# Interface edits in a minibinder against a Chromobacterium four helix bundle protein

Target, a four helix bundle protein from Chromobacterium: MRKRTHRKVWQLPPQGIPGLPVGSPMSPLADHCQTRSLKRMLTADRPPSEWVPRDVNELIYLSNTVAKLVKRYPEYATADRLAIGRELQGVLSEAKRRRREHGHYGLTGGEWTALRRTVATLQSWLETVPTQRIFAAEMEVDRAMVADDLGKAA

Starting minibinder, 94 residues: MVQVTPRKDGKKLLFNIRIIQDEYFTLDADDKGLVSGILFIMLKDKDGVEQFLGVRITFKLPDDGNDVEINKAVEVDLPVPDDVEVEAMAFFNN

Predicted structure:
Amino acid sequence: MRKRTHRKVWQLPPQGIPGLPVGSPMSPLADHCQTRSLKRMLTADRPPSEWVPRDVNELIYLSNTVAKLVKRYPEYATADRLAIGRELQGVLSEAKRRRREHGHYGLTGGEWTALRRTVATLQSWLETVPTQRIFAAEMEVDRAMVADDLGKAA
Amino acid sequence: MVQVTPRKDGKKLLFNIRIIQDEYFTLDADDKGLVSGILFIMLKDKDGVEQFLGVRITFKLPDDGNDVEINKAVEVDLPVPDDVEVEAMAFFNN
């Protein structure tokens, strides 16, 4: 679309905000994403009976982030990715249900294998997604999870 | 839980960051007691154009760090107009 040449519209200065790199500071954002990927993969490799709630919460963040990405950016909504996302969501739902009912997280061997595969596949895909899109999606996910999961705590 | 409340004040963007640790979310400090993270900032003008900034955050985790409040200021060259939306979130390694 053609922009108007009128000079009244505020824009971020070309050199950015003093003390900050112009655009995305790739190193800090990329480091965060890599750290998160490693943490999720290590959690998935541990037996579910050893999980604590923050482990599961981190995997739920992954699942919700993927769901938000495919909703916001339809080019990401491939049949395979949607199916893998639903599979991860289903496995995590079962783990949460079993903890609620039995006092510890639990998955069958088949479910655990599916968890490891879906987490690895989705994390590998996230390496191809622009970092800005990942963080924008995570901002929305975080707000939704705080509102839903901790409504009683507030 | 991490909650970031942005505010505009002339040439400053001010961020109140409240962190409540529980069994679902904890902060990991290094050997010196320092927590590191990222403040991700999104500016959206009235036409829907988005701009993104990332700022490193480092702070000393207090001894009773279950409810931590920190404030971060980011200075800009020009005052941010009222019709530019500011959204932000802080991300920590946990």
């Amino acid at each position: 679309m053609r922009k108007r040449t009128h000079r009244k519209v505020w824009q971020l200065p070309p050199q950015g905000i003093p003390g900050l790199p112009v655009g995305s500071p790739m190193s800090p954002l990329a480091d965060h994403c890599q750290t998160r990927s490693l943490k999720r993969m290590l959690t998935a490799d541990r037996p579910p009976s050893e999980w604590v709630p923050r482990d599961v919460n981190e995997l739920i963040y992954l699942s919700n982030t993927v769901a938000k990405l495919v909703k916001r950016y339809p080019e990401y909504a491939t049949a395979d990715r949607l199916a893998i996302g639903r599979e991860l969501q289903g496995v995590l739902s079962e783990a949460k249900r079993r903890r609620r009912e039995h006092g510890h997280y639990g998955l069958t061997g088949g479910e655990w294998t599916a968890l490891r595969r879906t987490v690895a596949t989705l994390q590998s895909w996230l390496e191809t997604v622009p970092t800005q899109r990942i963080f924008a999606a995570e901002m929305e996910v975080d707000r939704a999870m705080v509102a839903d999961d901790l409504g009683k705590a507030a | 839980m991490v909650q970031v409340t942005p505010r505009k004040d002339g040439k400053k963007l001010l961020f109140n960051i409240r962190i409540i640790q529980d069994e679902y979310f904890t902060l990991d400090a290094d050997d010196k007691g320092l927590v590191s993270g990222i403040l991700f900032i999104m500016l959206k003008d009235k036409d829907g154009v988005e701009q993104f900034l990332g700022v490193r955050i480092t702070f000393k985790l207090p001894d009773d760090g279950n409810d931590v409040e920190i404030n971060k200021a980011v200075e800009v060259d020009l005052p941010v107009p009222d019709d530019v939306e500011v959204e932000a979130m802080a991300f920590f390694n946990n």

The target's helices present hydrophobic side chains, including Leu29, Phe135 and Met139, among polar ones such as His32, Arg54, Glu138 and Arg143. Its loop residues, including Trp10, Leu12, Pro13 and Ile17, extend the site, and the binder meets this surface with both strands and loops. All structures and outcomes here are computed predictions that have not been checked by experiment. Each trial makes one edit to the reference, the best design so far, which is initially the starting sequence.

## Binder strands 6 and 4

Trial 1 makes the edit Glu87Ile in strand 6, where the glutamate lies against target Met139 and forms a salt bridge with target Arg143. The variant ranks far lower than the reference and is dropped. It cannot be placed reliably on the target, so its contacts are unknown. Isoleucine could plausibly sit against methionine but cannot pair with arginine, which makes the missing charge a likely cause.

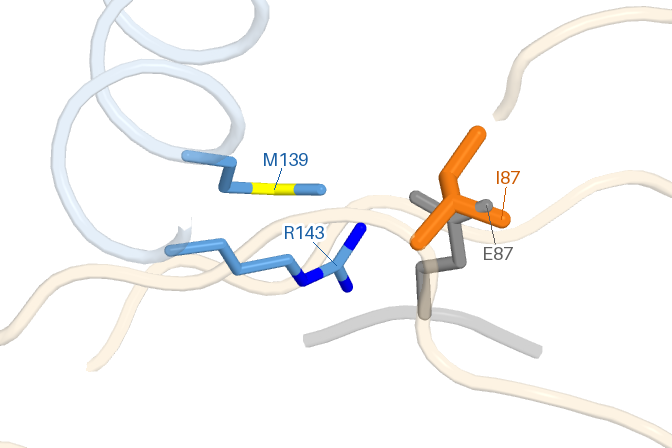
Glu87Ile is overlaid on the reference pose near target Met139 and Arg143, with the old side chain gray, the new one orange and target residues blue. Here and below, any dashes link polar atoms that lie close in one sampled model; the description keeps to bonds found in a majority of the models.

Trial 2, Phe92Arg, changes a residue of the same strand that has no consistent contact with the target. This design also ranks far below the reference. No dependable bound arrangement emerges, and interface contacts do not explain the loss. The phenylalanine may support the binder's own fold, a role that a charged side chain would fill poorly.

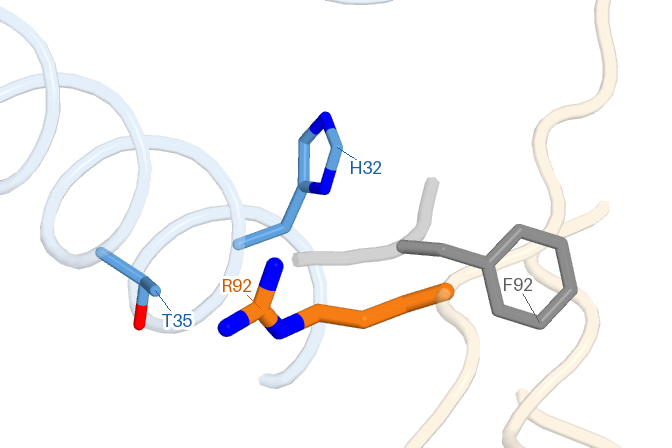
Phe92Arg is shown with target His32 and Thr35.

In trial 3, Leu53Gln replaces a strand 4 leucine that rests against target Ile17 and Leu20. The ranking is essentially unchanged, and leucine stays. Glutamine keeps the Leu20 contact and hydrogen bonds to the backbone of target Pro21, which may offset the lost hydrophobic contact with Ile17.

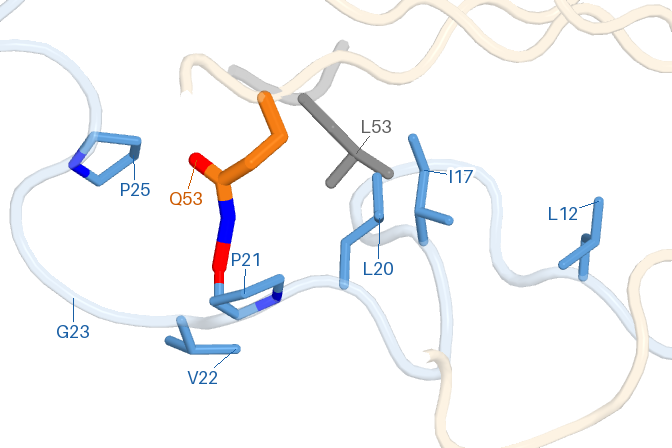
Leu53Gln is shown beside the target stretch that includes Ile17, Leu20 and Pro21.

## Binder loops at target Pro53 and Pro18

Trial 4 tests Glu23Phe. This loop glutamate touches target Pro53, and its backbone hydrogen bonds to that of target Arg54. The variant ranks lower and is set aside. Its placement on the target is uncertain, but a bulky hydrophobic ring may be hard to accommodate where two backbones approach so closely.

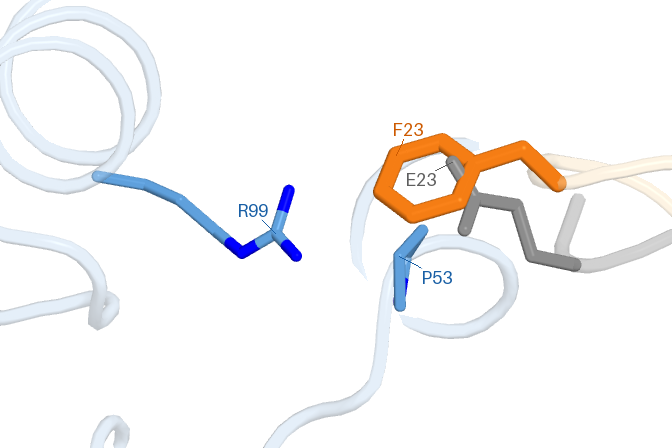
Glu23Phe is shown with target Pro53 and Arg99.

Asp77Gly, in trial 5, removes a loop side chain that lies against target Pro18. The two designs rank about level, so the reference stands. Glycine only grazes target Pro13, while binder Asp28 gains a salt bridge to target Arg54 elsewhere. The aspartate at position 77 seems to contribute little.

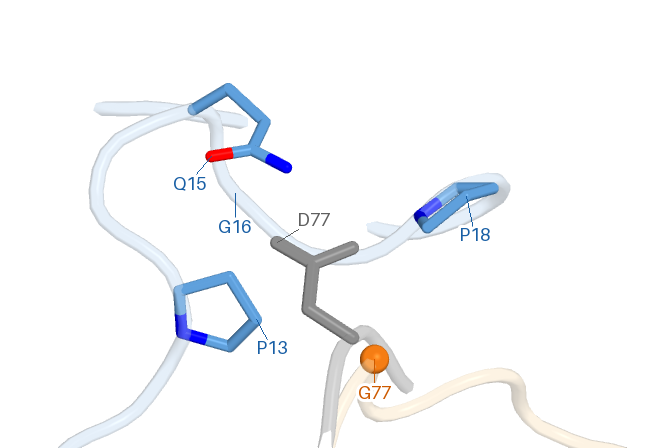
Asp77Gly is shown with target Pro13, Gln15, Gly16 and Pro18.

## Strand 4 against the target helices

Trial 6 introduces Phe52Thr at a ring that contacts target Gln132. The rank hardly moves, and the edit is not kept. In a shifted pose, threonine hydrogen bonds to Gln132 and touches target Leu29 and Phe135. Binder Thr26 and Asp28 gain polar contacts with target Arg54, but some hydrophobic contacts disappear, including binder Ile38 with target Leu29 and binder Phe91 with target Phe135. These gains and losses plausibly cancel.

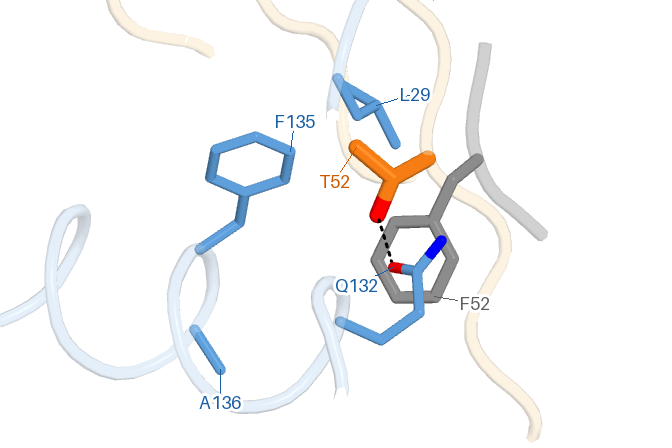
Phe52Thr is shown with target Leu29, Gln132, Phe135 and Ala136.

In trial 7, Gly54Ala adds a methyl group where glycine brushes target Leu20 and Pro25. The variant ranks alongside the reference without replacing it. Alanine reaches target Pro28 and Leu29, but binder Ile38 loses its own contact with Leu29, so the packing appears to be merely redistributed.

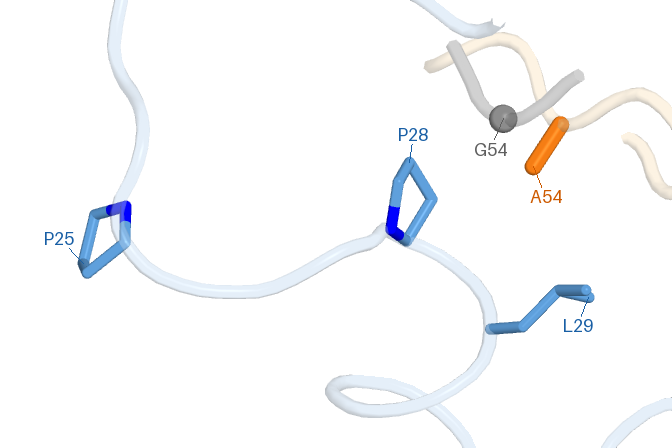
Gly54Ala is shown with target Pro25, Pro28 and Leu29.

## The binder loop at target Arg54

Trial 8, Tyr24Ile, replaces a tyrosine that sits against target Pro53 and Asn57. It makes no clear difference to the ranking, and tyrosine is retained. Isoleucine keeps only the Asn57 contact, suggesting that the ring's contact with Pro53 is dispensable.

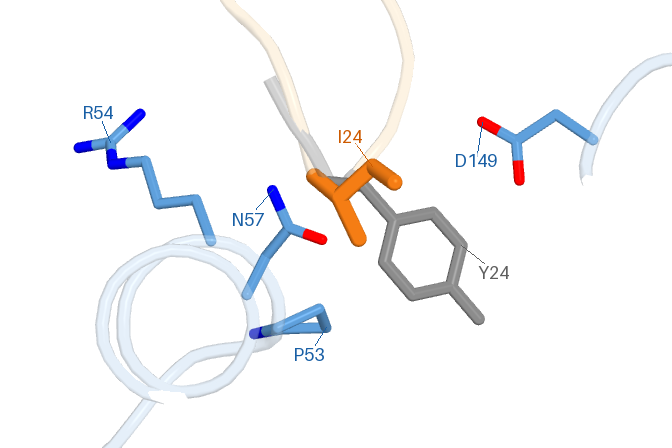
Tyr24Ile is shown with target Pro53, Arg54, Asn57 and Asp149.

Trial 9 applies Thr26Glu to a residue that hydrogen bonds to target Arg54. The design ranks about the same, leaving the reference in place. Glutamate forms a salt bridge with that arginine, and binder Phe91 gains a contact with target Arg36. Because a charged group is costly to draw out of water, the salt bridge may be worth no more than the hydrogen bond it replaces.

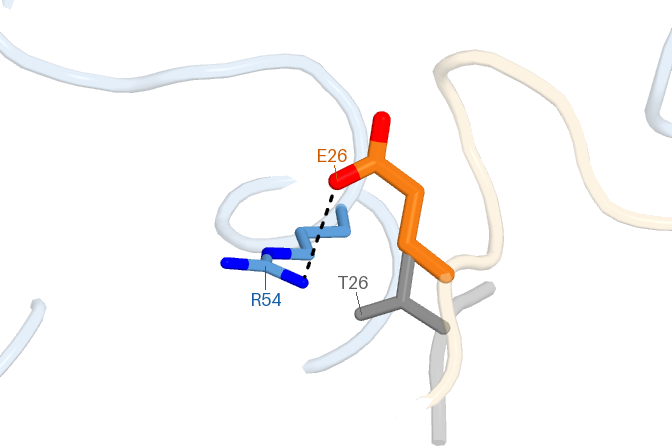
Thr26Glu is shown with target Arg54.

Trial 10 makes Glu23Leu, returning to the glutamate that touches target Pro53 and shares a backbone hydrogen bond with target Arg54. The variant ranks below the reference and is discarded. As with phenylalanine, no reliable pose is found. The pair of results suggests that large hydrophobic side chains, whether aromatic or aliphatic, suit this loop position poorly.

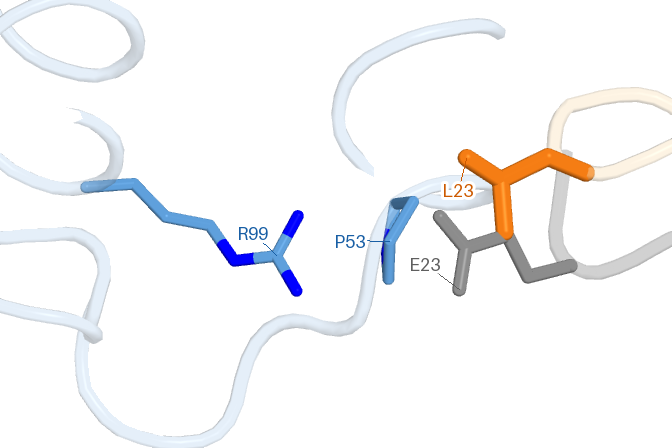
Glu23Leu is overlaid on the reference pose near target Pro53 and Arg99.

## Strand 6 at target His32 and Glu138

In trial 11, Phe91Gln replaces a ring lying against target His32, Phe135 and Glu138. The variant ranks higher and becomes the reference. The pose shifts, and glutamine stays against His32 while hydrogen bonding to target His32, Arg36, Tyr61 and Glu138. Binder Met89 also gains a contact with target Phe135. An amide can both donate and accept hydrogen bonds, so it probably satisfies polar groups that the phenyl ring could only cover.

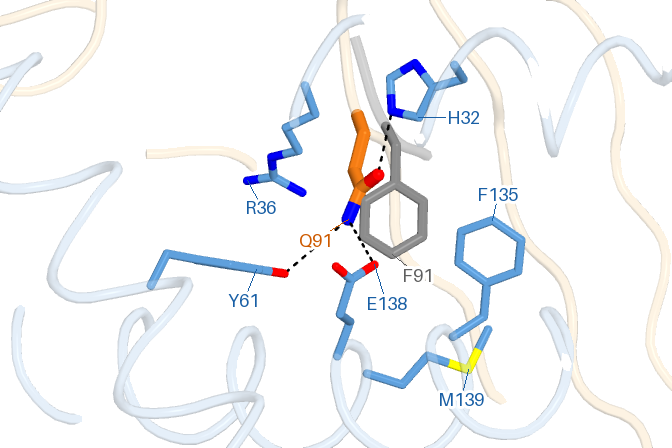
Phe91Gln is shown with target His32, Arg36, Tyr61, Phe135, Glu138 and Met139.

## Binder loop positions 77 and 23

Trial 12 tests Asp77Pro. In the reference, which now carries Gln91, this aspartate makes no persistent target contact. The edit ranks higher and is carried forward. The pose shifts again, with the new proline resting against target Pro13. Since glycine here left the earlier design's rank unchanged, removing the charge is unlikely to be the whole explanation. Proline offers a nonpolar ring and restricts the backbone, and either property may help seat the loop.

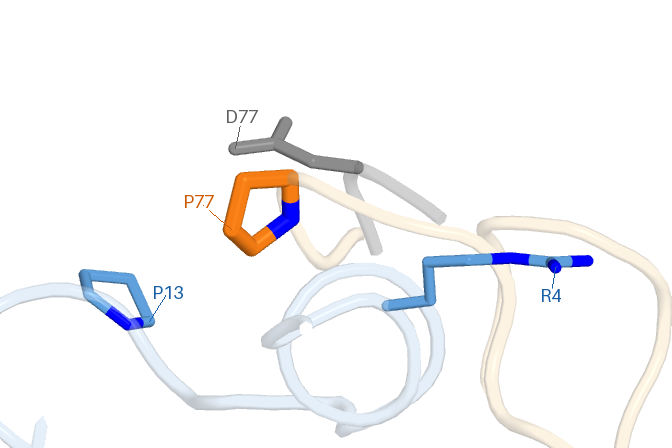
Asp77Pro is shown with target Arg4 and Pro13.

Glu23Ala, in trial 13, shortens the glutamate that still contacts target Pro53 and the backbone of target Arg54. The ranking holds steady, and the reference keeps glutamate. Alanine preserves both interactions, while binder Val76 and Val84 gain contacts with target Leu12 and Trp10, respectively. The charge therefore seems unnecessary, and the lower ranks with phenylalanine and leucine more likely reflect their hydrophobic bulk.

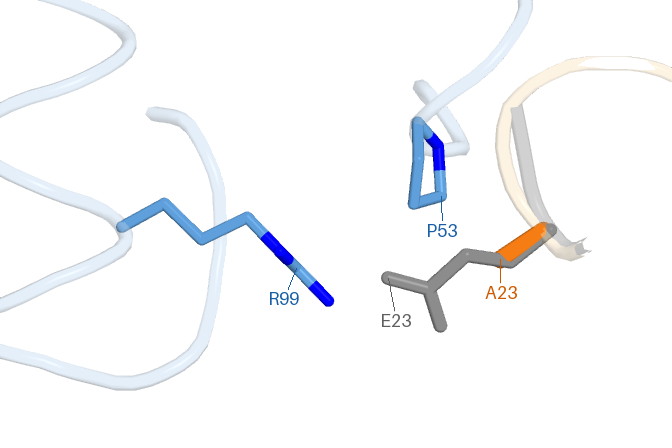
Glu23Ala is shown with target Pro53 and Arg99.

## Strand 3 at target Leu29 and Phe135

Trial 14 makes Phe40Val, where the ring contacts target Leu29, Phe135 and Met139. This design ranks above the reference and takes its place. Valine retains Leu29 and Phe135 but no longer reaches Met139. Packing around target Phe135 also changes, as binder Phe52 gains contact with it while binder Ile38 and Gln91 lose theirs. The smaller side chain may let the surfaces fit together more comfortably, and its branched shape generally suits a strand.

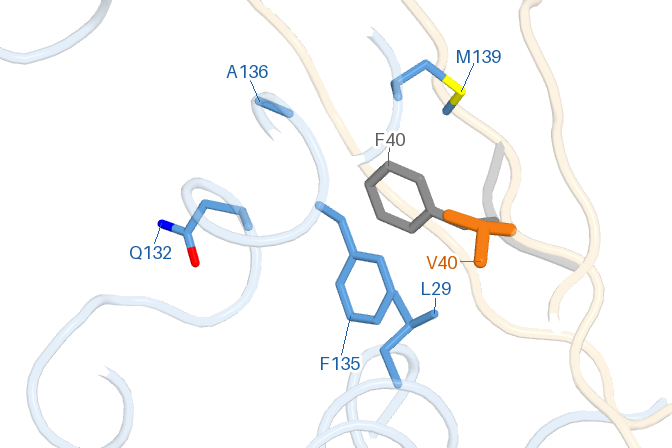
Phe40Val is shown with target Leu29, Gln132, Phe135, Ala136 and Met139.

## Around target Trp10 and Leu150

In trial 15, Leu78Glu changes a loop leucine that only skims target Trp10 in the current reference. The rank is about the same, so leucine remains. Glutamate makes similarly faint contact with the tryptophan, and the position is probably exposed enough to tolerate a charge.

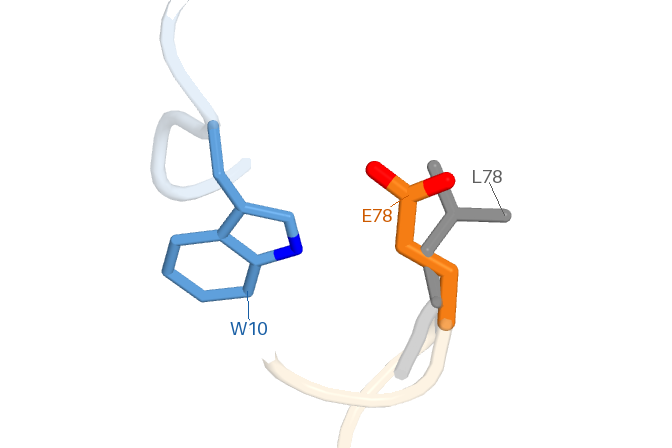
Leu78Glu is shown with target Trp10.

Trial 16, Gln3Ser, shortens a strand 1 residue in marginal contact with target Val146 and Leu150. The variant ranks level with the reference and is not adopted. Serine has no lasting target contact. Elsewhere, binder Leu43 gains contact with target Leu12, and binder Leu78 gains a backbone hydrogen bond with target Trp10. Position 3 appears too peripheral for this exchange to matter.

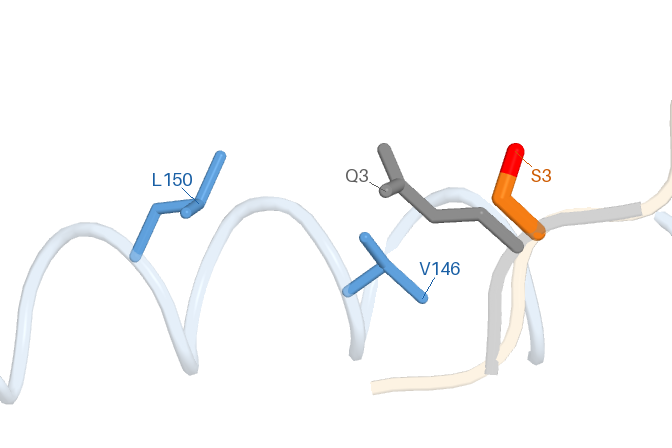
Gln3Ser is shown with target Val146 and Leu150.

## The whole interface

The best design overall carries Phe91Gln, Asp77Pro and Phe40Val. It ranks far higher than the starting design, and its interface is predicted with confidence.

Final sequence: MVQVTPRKDGKKLLFNIRIIQDEYFTLDADDKGLVSGILVIMLKDKDGVEQFLGVRITFKLPDDGNDVEINKAVEVPLPVPDDVEVEAMAQFNN

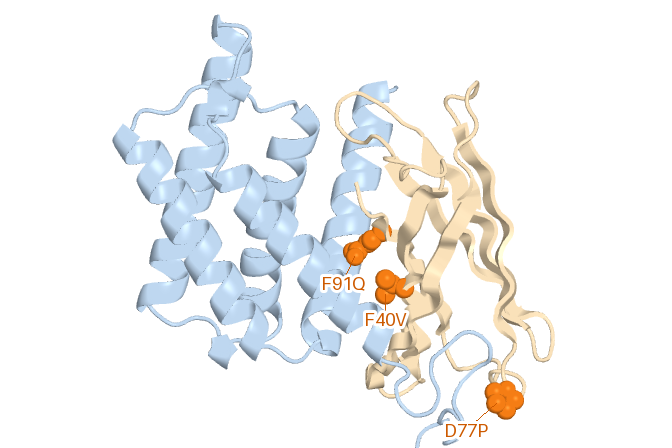
The final complex is shown with the target pale blue, the binder pale orange and the side chains from Phe40Val, Asp77Pro and Phe91Gln as orange spheres.

The predictions favor a binder that covers target Leu29 and Phe135 with well-fitted hydrophobic side chains. Binder Ile38, Val40, Phe52 and Met89 supply this surface, with compact valine preferred to phenylalanine at position 40. Alongside it, they favor an amide at binder position 91 to hydrogen bond with target His32, Tyr61 and Glu138, and an acid at position 87 to pair with target Arg143. At the target's loop, they favor proline at binder position 77 against target Pro13, while binder Leu43, Val80, Pro81 and Val84, none of them varied here, contact target Trp10.

Binder position 23 keeps its backbone hydrogen bond to target Arg54 with either glutamate or alanine, and positions 3, 24, 26, 52, 53, 54 and 78 each tolerate the one alternative tried. The predictions disfavor bulky hydrophobic residues at binder position 23, isoleucine in place of the acid at 87, and arginine in place of binder Phe92, even though that ring makes no steady contact with the target.